Designing an antibody Fv against NAD(P)H-quinone oxidoreductase subunit I

Our target was chloroplastic NAD(P)H-quinone oxidoreductase subunit I: MKVYARQPVDLHRMRVPRGQVYLIPERCKGCRMCVDFCPQQVLQVSTARNSKGYHYPEVTPGKEESCVNCQFCMLMCPEFAIFSVEVDSL

Here is the starting Fv, numbered sequentially along each chain: VH: QVQLVQSGAEVKKPGASVKVSCKASGYTDSDYDIHWVRQAPGQGLEWMGYISMDLGLAKYNEKFRGKATMTSDTSASTAYMELSSLRSDDTAVYYCARFDIGYSSFYYWGQGTTVTVSS VL: DIVMTQSPSTLSASVGDRVTITCKASQDIVDFSAWYQQKPGKAPKLLISDADTLQSGVPSRFSGSGSGTEFTLTISSLQPDDFATYFCQQSPYTPYTFGQGTKLEIK

Predicted starting complex, target first:
């Protein structure tokens, strides 16, 4: 279980996980669940289409450091087209 | 061919609840979403939210959070929307629709369910 | 929430006319606009997706254009079957939102 989008009053005293989102665009079928259900709302539907014509997700500009590596996107994606990896800092 | 068939019209009193059903047929894909759209008399269309049939997760338009509850029965290929604490301004036609990823839009629509709330 | 503003609200026209309906988004939606036709007592019917992609079975007199914040639906030669209400919609950003509608009436 991962801790999501909660911000306790002492957040400044806690180590918050940082994540880097990875995408495999050609696996994506454009269902948008990762965008809609990301707890930190770091994803948006991209302007690009993969070779099958689907708009795949991307990190919303300005939210590159907002991912907390909860991996909910990977768990939701039926095509395994998106996941996150823990990173030390950006 | 995909069809979405909704339950029949309902007349309710204020304070009651109503549960509208939307059954998908003619298609075996049940791992995507059913959206709900309302249209009050003489008004435009309002997106209410959707239920992911595969995950059982619902995303709500915040305007309808607490008013609408979206659920699914994946084995029956049926989505449900329950409206609680009905008021007269909940009178509308309620459509279900499938979001077709290939079109990035709503290609398949149910026939609509009229809910009338009157005292 | 992204507001989709249609103009005009009502349009009177004759068979054979060229008509244009405009939809403005309150923020950039790239090409994520759709157009629907709705006749009384019926569910909406998808005409155009992704700003300019004509759906199968929709007559070629319908066309869409636009990007960013301004989108248009054009009917090049109006037919009797085209008198209906038309809605634009944006689909990439929840809550998904529709324009208020344009009623196309026979003159």
């Amino acid at each position: 279980m991962k801790v999501y989008a909660r911000q306790p009053v002492d957040l400044h005293r806690m180590r918050v996980p940082r994540g880097q989102v990875y995408l495999i665009p050609e696996r994506c079928k454009g269902c948008r669940m990762c965008v809609d259900f990301c707890p930190q709302q770091v994803l948006q539907v991209s302007t690009a289409r993969n070779s099958k014509g689907y708009h795949y997700p991307e990190v919303t500009p300005g939210k590159e450091e907002s991912c907390v590596n909860c991996q909910f996107c990977m768990l939701m994606c039926p095509e395994f087209a998106i996941f996150s990896v823990e990173v030390d800092s950006l | 061919q995909v069809q979405l068939v909704q339950s029949g019209a309902e007349v309710k009193k204020p304070g009651a609840s109503v549960k509208v059903s939307c059954k998908a047929s003619g298609y075996t894909d049940s791992d995507y979403d059913i959206h709900w759209v309302r249209q009050a008399p003489g008004q435009g269309l309002e997106w209410m939210g959707y239920i992911s049939m595969d995950l059982g997760l619902a995303k709500y338009n915040e305007k309808f959070r607490g008013k609408a509850t979206m659920t699914s029965d994946t084995s029956a290929s049926t989505a449900y929307m329950e409206l609680s604490s009905l008021r007269s301004d909940d009178t509308a036609v309620y459509y279900c629709a499938r979001f077709d990823i290939g079109y990035s839009s709503f290609y398949y629509w149910g026939q609509g369910t009229t809910v009338t709330v009157s005292s | 929430d992204i507001v989709m503003t249609q103009s005009p609200s009502t349009l009177s026209a004759s068979v054979g006319d060229r008509v244009t309906i405009t939809c403005k988004a309150s923020q950039d939606i790239v090409d994520f606009s759709a157009w629907y036709q709705q006749k009384p007592g019926k569910a909406p019917k998808l005409l155009i997706s992704d700003a300019d992609t004509l759906q199968s079975g929709v007559p070629s007199r319908f066309s869409g254009s636009g990007s960013g914040t301004e989108f248009t639906l054009t009917i090049s030669s109006l037919q009797p079957d085209d008198f209906a209400t038309y809605f634009c919609q944006q689909s990439p950003y929840t809550p998904y939102t529709f324009g208020q509608g344009t009623k196309l009436e026979i003159k």

All structures and binding outcomes here were predicted by computation, and none was measured.

1. With heavy-chain p.Lys59Arg + p.Ser104Thr, the modelled complex seemed far more loosely bound than the starting design, which remained the current lead. In CDR-H2, Lys59 had hydrogen-bonded to the backbone of target Asp36 and rested against target Phe37, while Ser104 in CDR-H3 had grazed target Arg32. The candidate could not be placed reliably, so we cannot say which substitution did the damage.

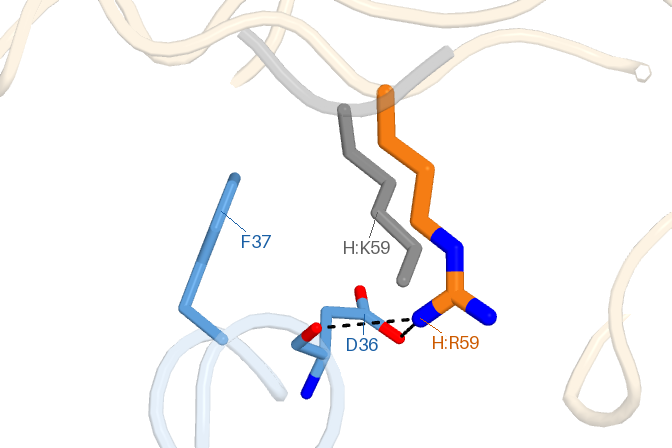
Heavy-chain p.Lys59Arg beside target Asp36 and Phe37, with the old side chain gray, the new one orange and target residues blue. These views use one predicted model apiece and draw its polar contacts as dashes; a bond that most other predictions lack is treated as absent in the text.

2. When heavy-chain p.Gly102Arg was introduced, predicted binding was essentially no different. The CDR-H3 glycine had made no lasting contact, whereas arginine lay against target Tyr54. That added contact brought no evident benefit, and the substitution was set aside.

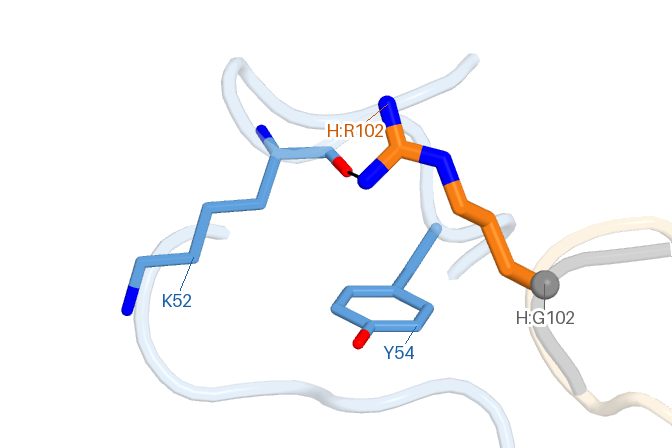
Heavy-chain p.Gly102Arg with target Lys52 and Tyr54.

3. Heavy-chain p.Ile101Met + light-chain p.Tyr96Trp, against the current lead, came out about equivalent in predicted affinity. Ile101 in CDR-H3 had covered target Lys29, Gly30, Cys31 and Tyr54, of which methionine kept only Gly30 and Cys31. In CDR-L3, tyrosine had brushed target Arg32 and Asp36, and tryptophan settled against that arginine. A loss and a gain may have cancelled. Neither substitution was kept.

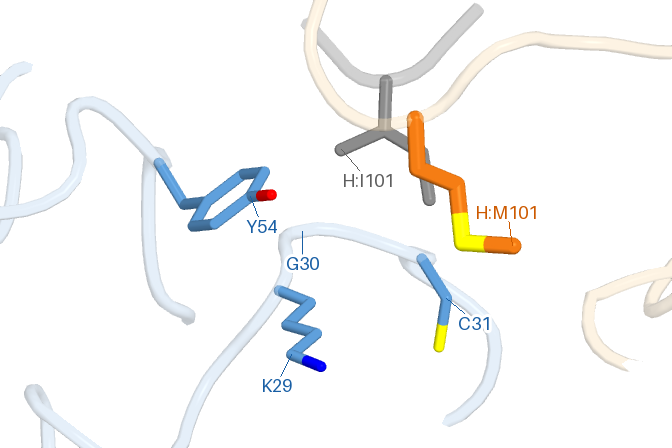
Heavy-chain p.Ile101Met with target Lys29, Gly30, Cys31 and Tyr54.

4. With light-chain p.Ser91Thr, the modelled complex seemed about as tightly bound, so the current lead stood. This CDR-L3 serine had hydrogen-bonded to target Arg32 through both backbone and side chain. Threonine retained only the backbone bond, suggesting that the side-chain bond was dispensable.

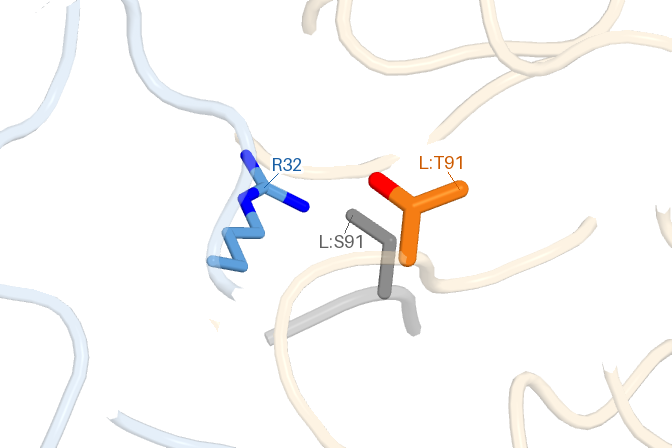
Light-chain p.Ser91Thr beside target Arg32.

5. When heavy-chain p.Ile101Met + p.Tyr103Glu were introduced, computed binding hardly changed, and neither was adopted. This time methionine preserved isoleucine's contacts with target Lys29, Gly30, Cys31 and Tyr54, as another hydrophobic side chain might. Neither residue at position 103 engaged the target steadily. Elsewhere, heavy-chain Asp31 came near the similarly negative target Glu79, without an apparent net cost.

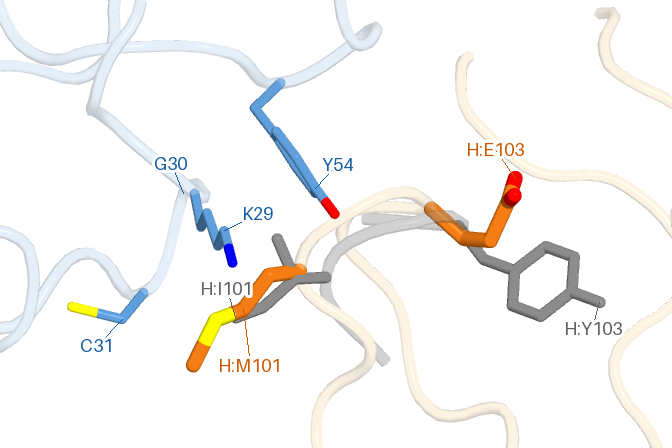
Heavy-chain p.Ile101Met + p.Tyr103Glu with target Lys29, Gly30, Cys31 and Tyr54.

6. Light-chain p.Asp50Leu + p.Tyr96His, compared with the current lead, gave weaker predicted binding and were dropped. Asp50 in CDR-L2 had formed a salt bridge with target Arg49, and Tyr96 had lightly touched target Arg32 and Asp36. Leucine cannot supply that charge pairing, a plausible cause, but the substitutions came together and no dependable structure emerged.

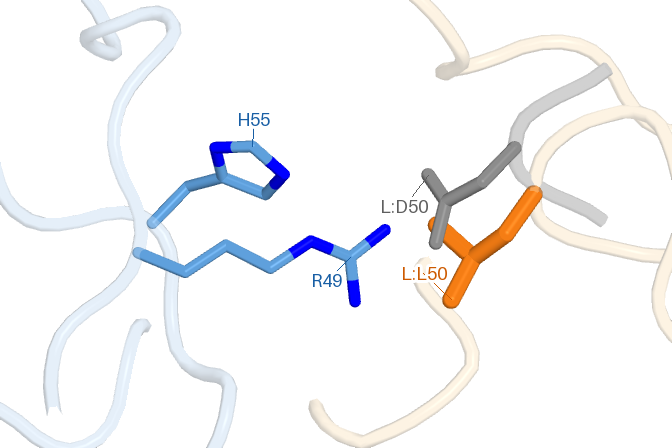
Light-chain p.Asp50Leu near target Arg49 and His55.

7. With light-chain p.Phe32Gln + p.Ser91Gln, the predicted complex seemed much more loosely bound, and the candidate was discarded. Phe32 in CDR-L1 had leaned on target Val45 and His55, while Ser91 had held target Arg32. Losing the aromatic surface or crowding the arginine could have hurt, though the new binding position was too uncertain to tell.

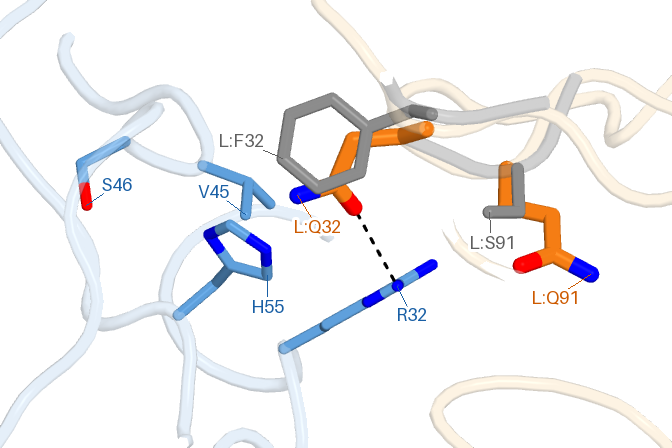
Light-chain p.Phe32Gln + p.Ser91Gln with target Arg32, Val45, Ser46 and His55.

8. When light-chain p.Asp31Lys + p.Tyr96Ile were introduced, the complex was predicted to be far weaker, and both were rejected. Asp31 had only skimmed target His55, as Tyr96 had target Arg32 and Asp36. Such marginal contacts do not explain so large a loss, and the candidate had no trustworthy placement to inspect.

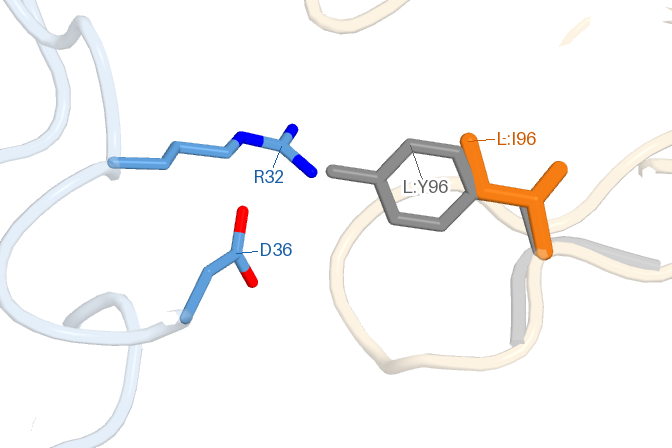
Light-chain p.Tyr96Ile, overlaid on the earlier design's pose, with target Arg32 and Asp36.

9. Heavy-chain p.Tyr107Leu + light-chain p.Ser91Asn roughly matched the current lead in expected affinity and went no further. Heavy-chain position 107 had no persistent target contact before or after. Asparagine, compact and polar like serine, maintained the backbone and side-chain hydrogen bonds to target Arg32. Light-chain Phe32 also picked up contact with target Thr47.

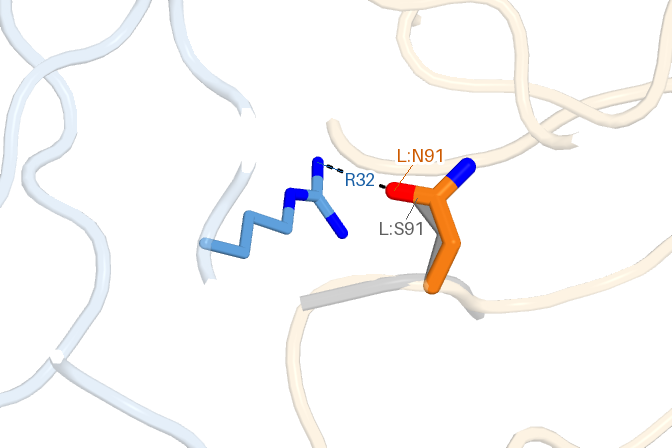
Light-chain p.Ser91Asn beside target Arg32.

10. With light-chain p.Val30Asn, the computed complex seemed about as tightly bound, and valine stayed. Both side chains sat against target Thr47, so this CDR-L1 position apparently tolerated a polar replacement. A new contact between light-chain Pro92 and target Val45 brought no visible advantage.

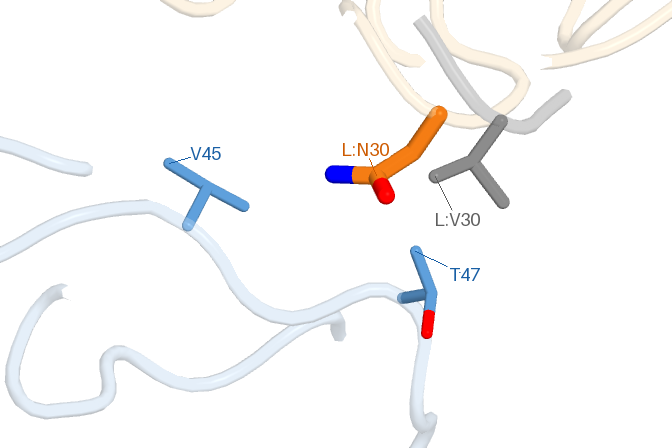
Light-chain p.Val30Asn with target Val45 and Thr47.

11. When light-chain p.Asp31Ile + p.Tyr93Arg were introduced, the predicted complex was tighter, and this candidate became the current lead. Where aspartate had grazed target His55, isoleucine packed against target Thr47, whose methyl group suits a nonpolar neighbor. Arg93 brushed target Leu43, Gln44 and Thr60, where tyrosine had made no steady contact. The binding position also shifted. Light-chain Phe32 reached target Thr47 as light-chain Val30 left it, and light-chain Asp50 gained packing and a hydrogen bond with target His55. Heavy-chain Ile101 lost target Gly30 and Cys31. The benefit may have come from this rearrangement, and neither substitution can be credited alone.

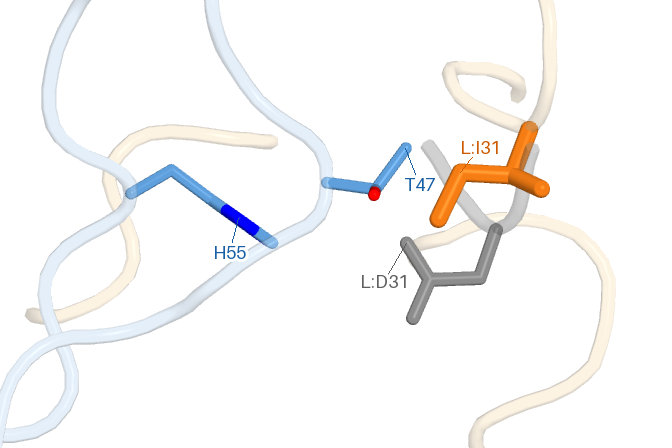
Light-chain p.Asp31Ile with target Thr47 and His55.

12. Heavy-chain p.Ile101Phe + p.Ser104Asp, against the current lead, gave stronger predicted binding, and both were carried forward. Isoleucine had by now been packing only against target Tyr54, whereas the broader phenylalanine also spanned target Lys29, Gly30 and Cys31. Ser104 had lacked a stable partner, but aspartate formed salt bridges with target Arg32 and Arg49, hydrogen-bonded to target His55, and packed against that histidine and Arg32. Light-chain Asp50 lost its packing on the same histidine. Wider coverage and complementary charge could each have helped.

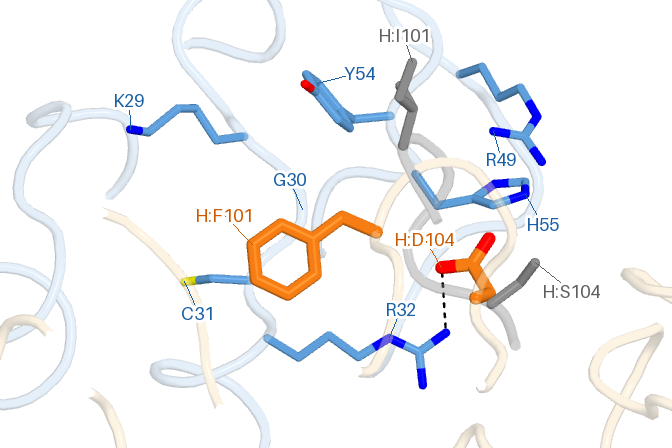
Heavy-chain p.Ile101Phe + p.Ser104Asp with target Lys29, Gly30, Cys31, Arg32, Arg49, Tyr54 and His55.

13. With heavy-chain p.Asp31Tyr + p.Gly102Arg, the modelled complex seemed more tightly bound, making this the current lead. Asp31 in CDR-H1 had formed a salt bridge with target Lys29 but sat near negative target Glu79. Tyrosine lay against target Lys29, Pro78 and Glu79, replacing the likely repulsion with a hydrogen bond to that glutamate. Arg102 kept glycine's backbone bond to target Arg49, added hydrogen bonds to target Tyr54 and the target Lys52 backbone, and rested on Tyr54. Recall that this arginine alone had been neutral in candidate 2. That points toward the tyrosine, but the surrounding design had since changed, so the credit remained uncertain.

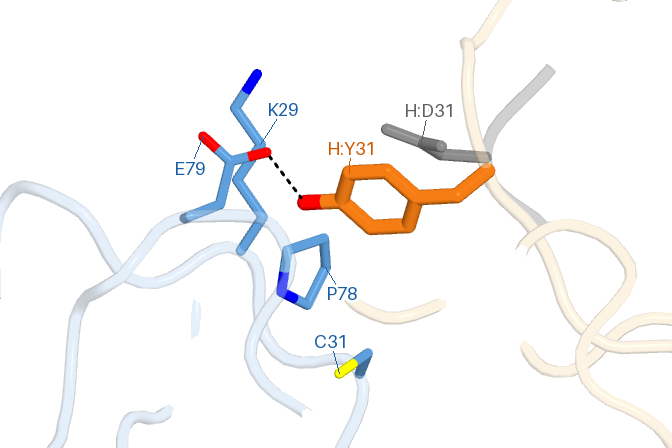
Heavy-chain p.Asp31Tyr with target Lys29, Cys31, Pro78 and Glu79.

14. When light-chain p.Pro92Tyr was introduced, the computed complex was tighter, and the substitution was kept. The CDR-L3 proline had scarcely reached target Arg32 and Val45. Tyrosine packed against that valine and hydrogen-bonded to target Gln44, although light-chain Phe32 lost contact with target Ser46. Here a single substitution earned the credit, probably because tyrosine served both a nonpolar and a polar neighbor.

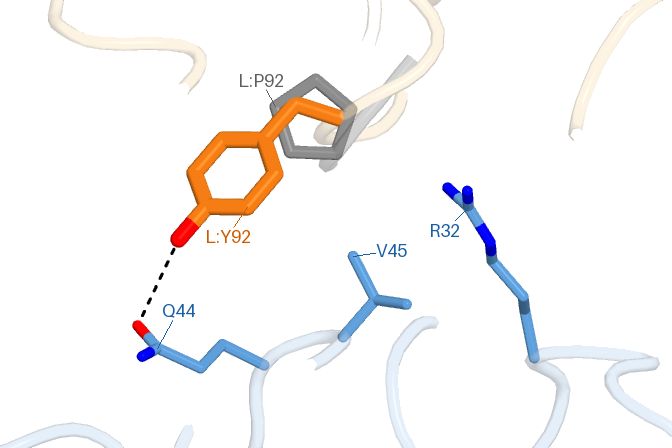
Light-chain p.Pro92Tyr with target Arg32, Gln44 and Val45.

15. Heavy-chain p.Leu55Phe was about equivalent to the current lead in predicted affinity, so leucine remained. Either CDR-H2 side chain covered target Met33 and Met76, and with phenylalanine, heavy-chain Tyr50 also met target Met33. Leucine apparently already gave this hydrophobic patch enough surface.

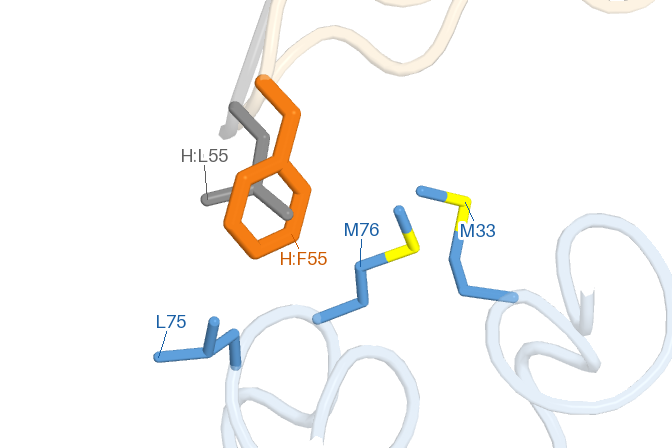
Heavy-chain p.Leu55Phe with target Met33, Leu75 and Met76.

16. With heavy-chain p.Phe101Asp, the modelled complex seemed more loosely bound, and phenylalanine was retained. Aspartate still touched target Gly30 and Tyr54 but gave up target Lys29 and Cys31. Heavy-chain Tyr31 also lost its hold on target Glu79, and light-chain Val30 lost its regained contact with target Thr47. A short, charged side chain probably fitted poorly where isoleucine, methionine and phenylalanine had all been accommodated.

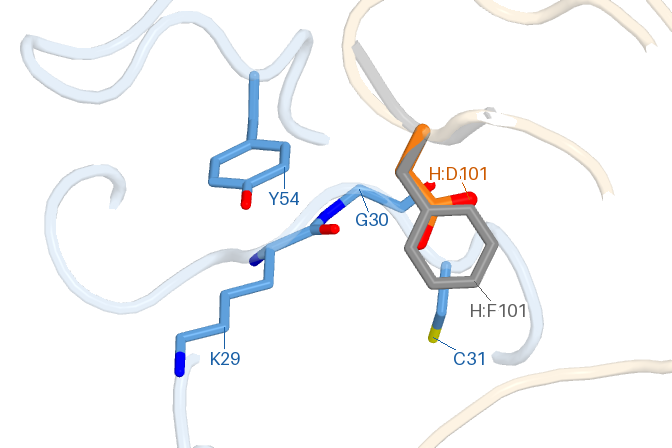
Heavy-chain p.Phe101Asp with target Lys29, Gly30, Cys31 and Tyr54.

17. When heavy-chain p.Asp104Leu + light-chain p.Phe32Tyr were introduced, the predicted complex was weaker, and neither was kept. Leucine lay against target Arg32 and His55 but forfeited aspartate's remaining salt bridge, to Arg32. Tyrosine preserved phenylalanine's packing on target Val45 and His55, though not Thr47, and hydrogen-bonded to the target backbone from Val45 to Thr47. Light-chain Tyr92 traded target Val45 for packing on target Gln44 and a backbone bond to target Arg32. Light-chain Thr94 reached target Asp36, while light-chain Val30 left target Thr47. The lost charge pair may have outweighed the added hydrogen bonds, but neither substitution was tested alone.

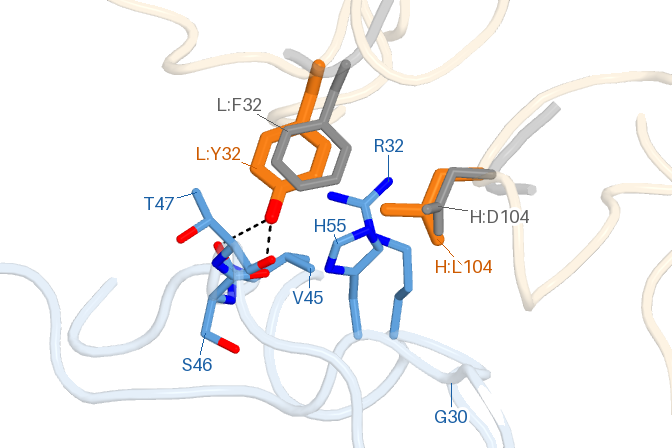
Heavy-chain p.Asp104Leu + light-chain p.Phe32Tyr with target Gly30, Arg32, Val45, Ser46, Thr47 and His55.

The best design overall was candidate 14, predicted to bind far better than the start. It carried heavy-chain p.Asp31Tyr + p.Ile101Phe + p.Gly102Arg + p.Ser104Asp and light-chain p.Asp31Ile + p.Pro92Tyr + p.Tyr93Arg.

Here is its sequence: VH: QVQLVQSGAEVKKPGASVKVSCKASGYTDSYYDIHWVRQAPGQGLEWMGYISMDLGLAKYNEKFRGKATMTSDTSASTAYMELSSLRSDDTAVYYCARFDFRYDSFYYWGQGTTVTVSS VL: DIVMTQSPSTLSASVGDRVTITCKASQDIVIFSAWYQQKPGKAPKLLISDADTLQSGVPSRFSGSGSGTEFTLTISSLQPDDFATYFCQQSYRTPYTFGQGTKLEIK

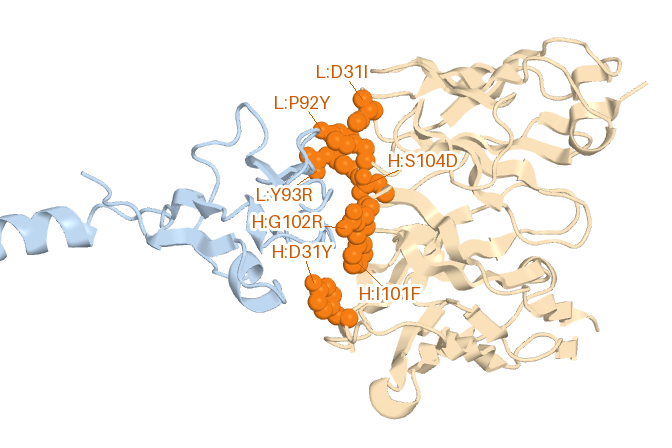
The whole final complex, with the target pale blue, the binder pale orange and side chains that differ from the start as orange spheres.

So what did this target want? On the heavy chain, the predictions favored a large hydrophobic residue at 101 over target Lys29 to Cys31 and Tyr54, and an acid at 104 facing target Arg32. They also favored tyrosine at 31, beside target Glu79, together with arginine at 102. Leucine at 55 sufficed for the target's methionine patch.

On the light chain, they favored tyrosine at 92 against target Gln44 and Val45, the clearest individual gain, and isoleucine at 31 paired with arginine at 93. Light-chain Phe32 supplied aromatic packing, light-chain Asp50 paired with target Arg49, and serine, threonine or asparagine at 91 preserved the backbone bond to target Arg32.

The predictions argued directly against aspartate at heavy-chain 101. The other warnings came from paired substitutions and were less certain: be wary of replacing heavy-chain Lys59, removing the acids at heavy-chain 104 and light-chain 50, putting glutamine at light-chain 32 and 91, or combining lysine at light-chain 31 with isoleucine at 96.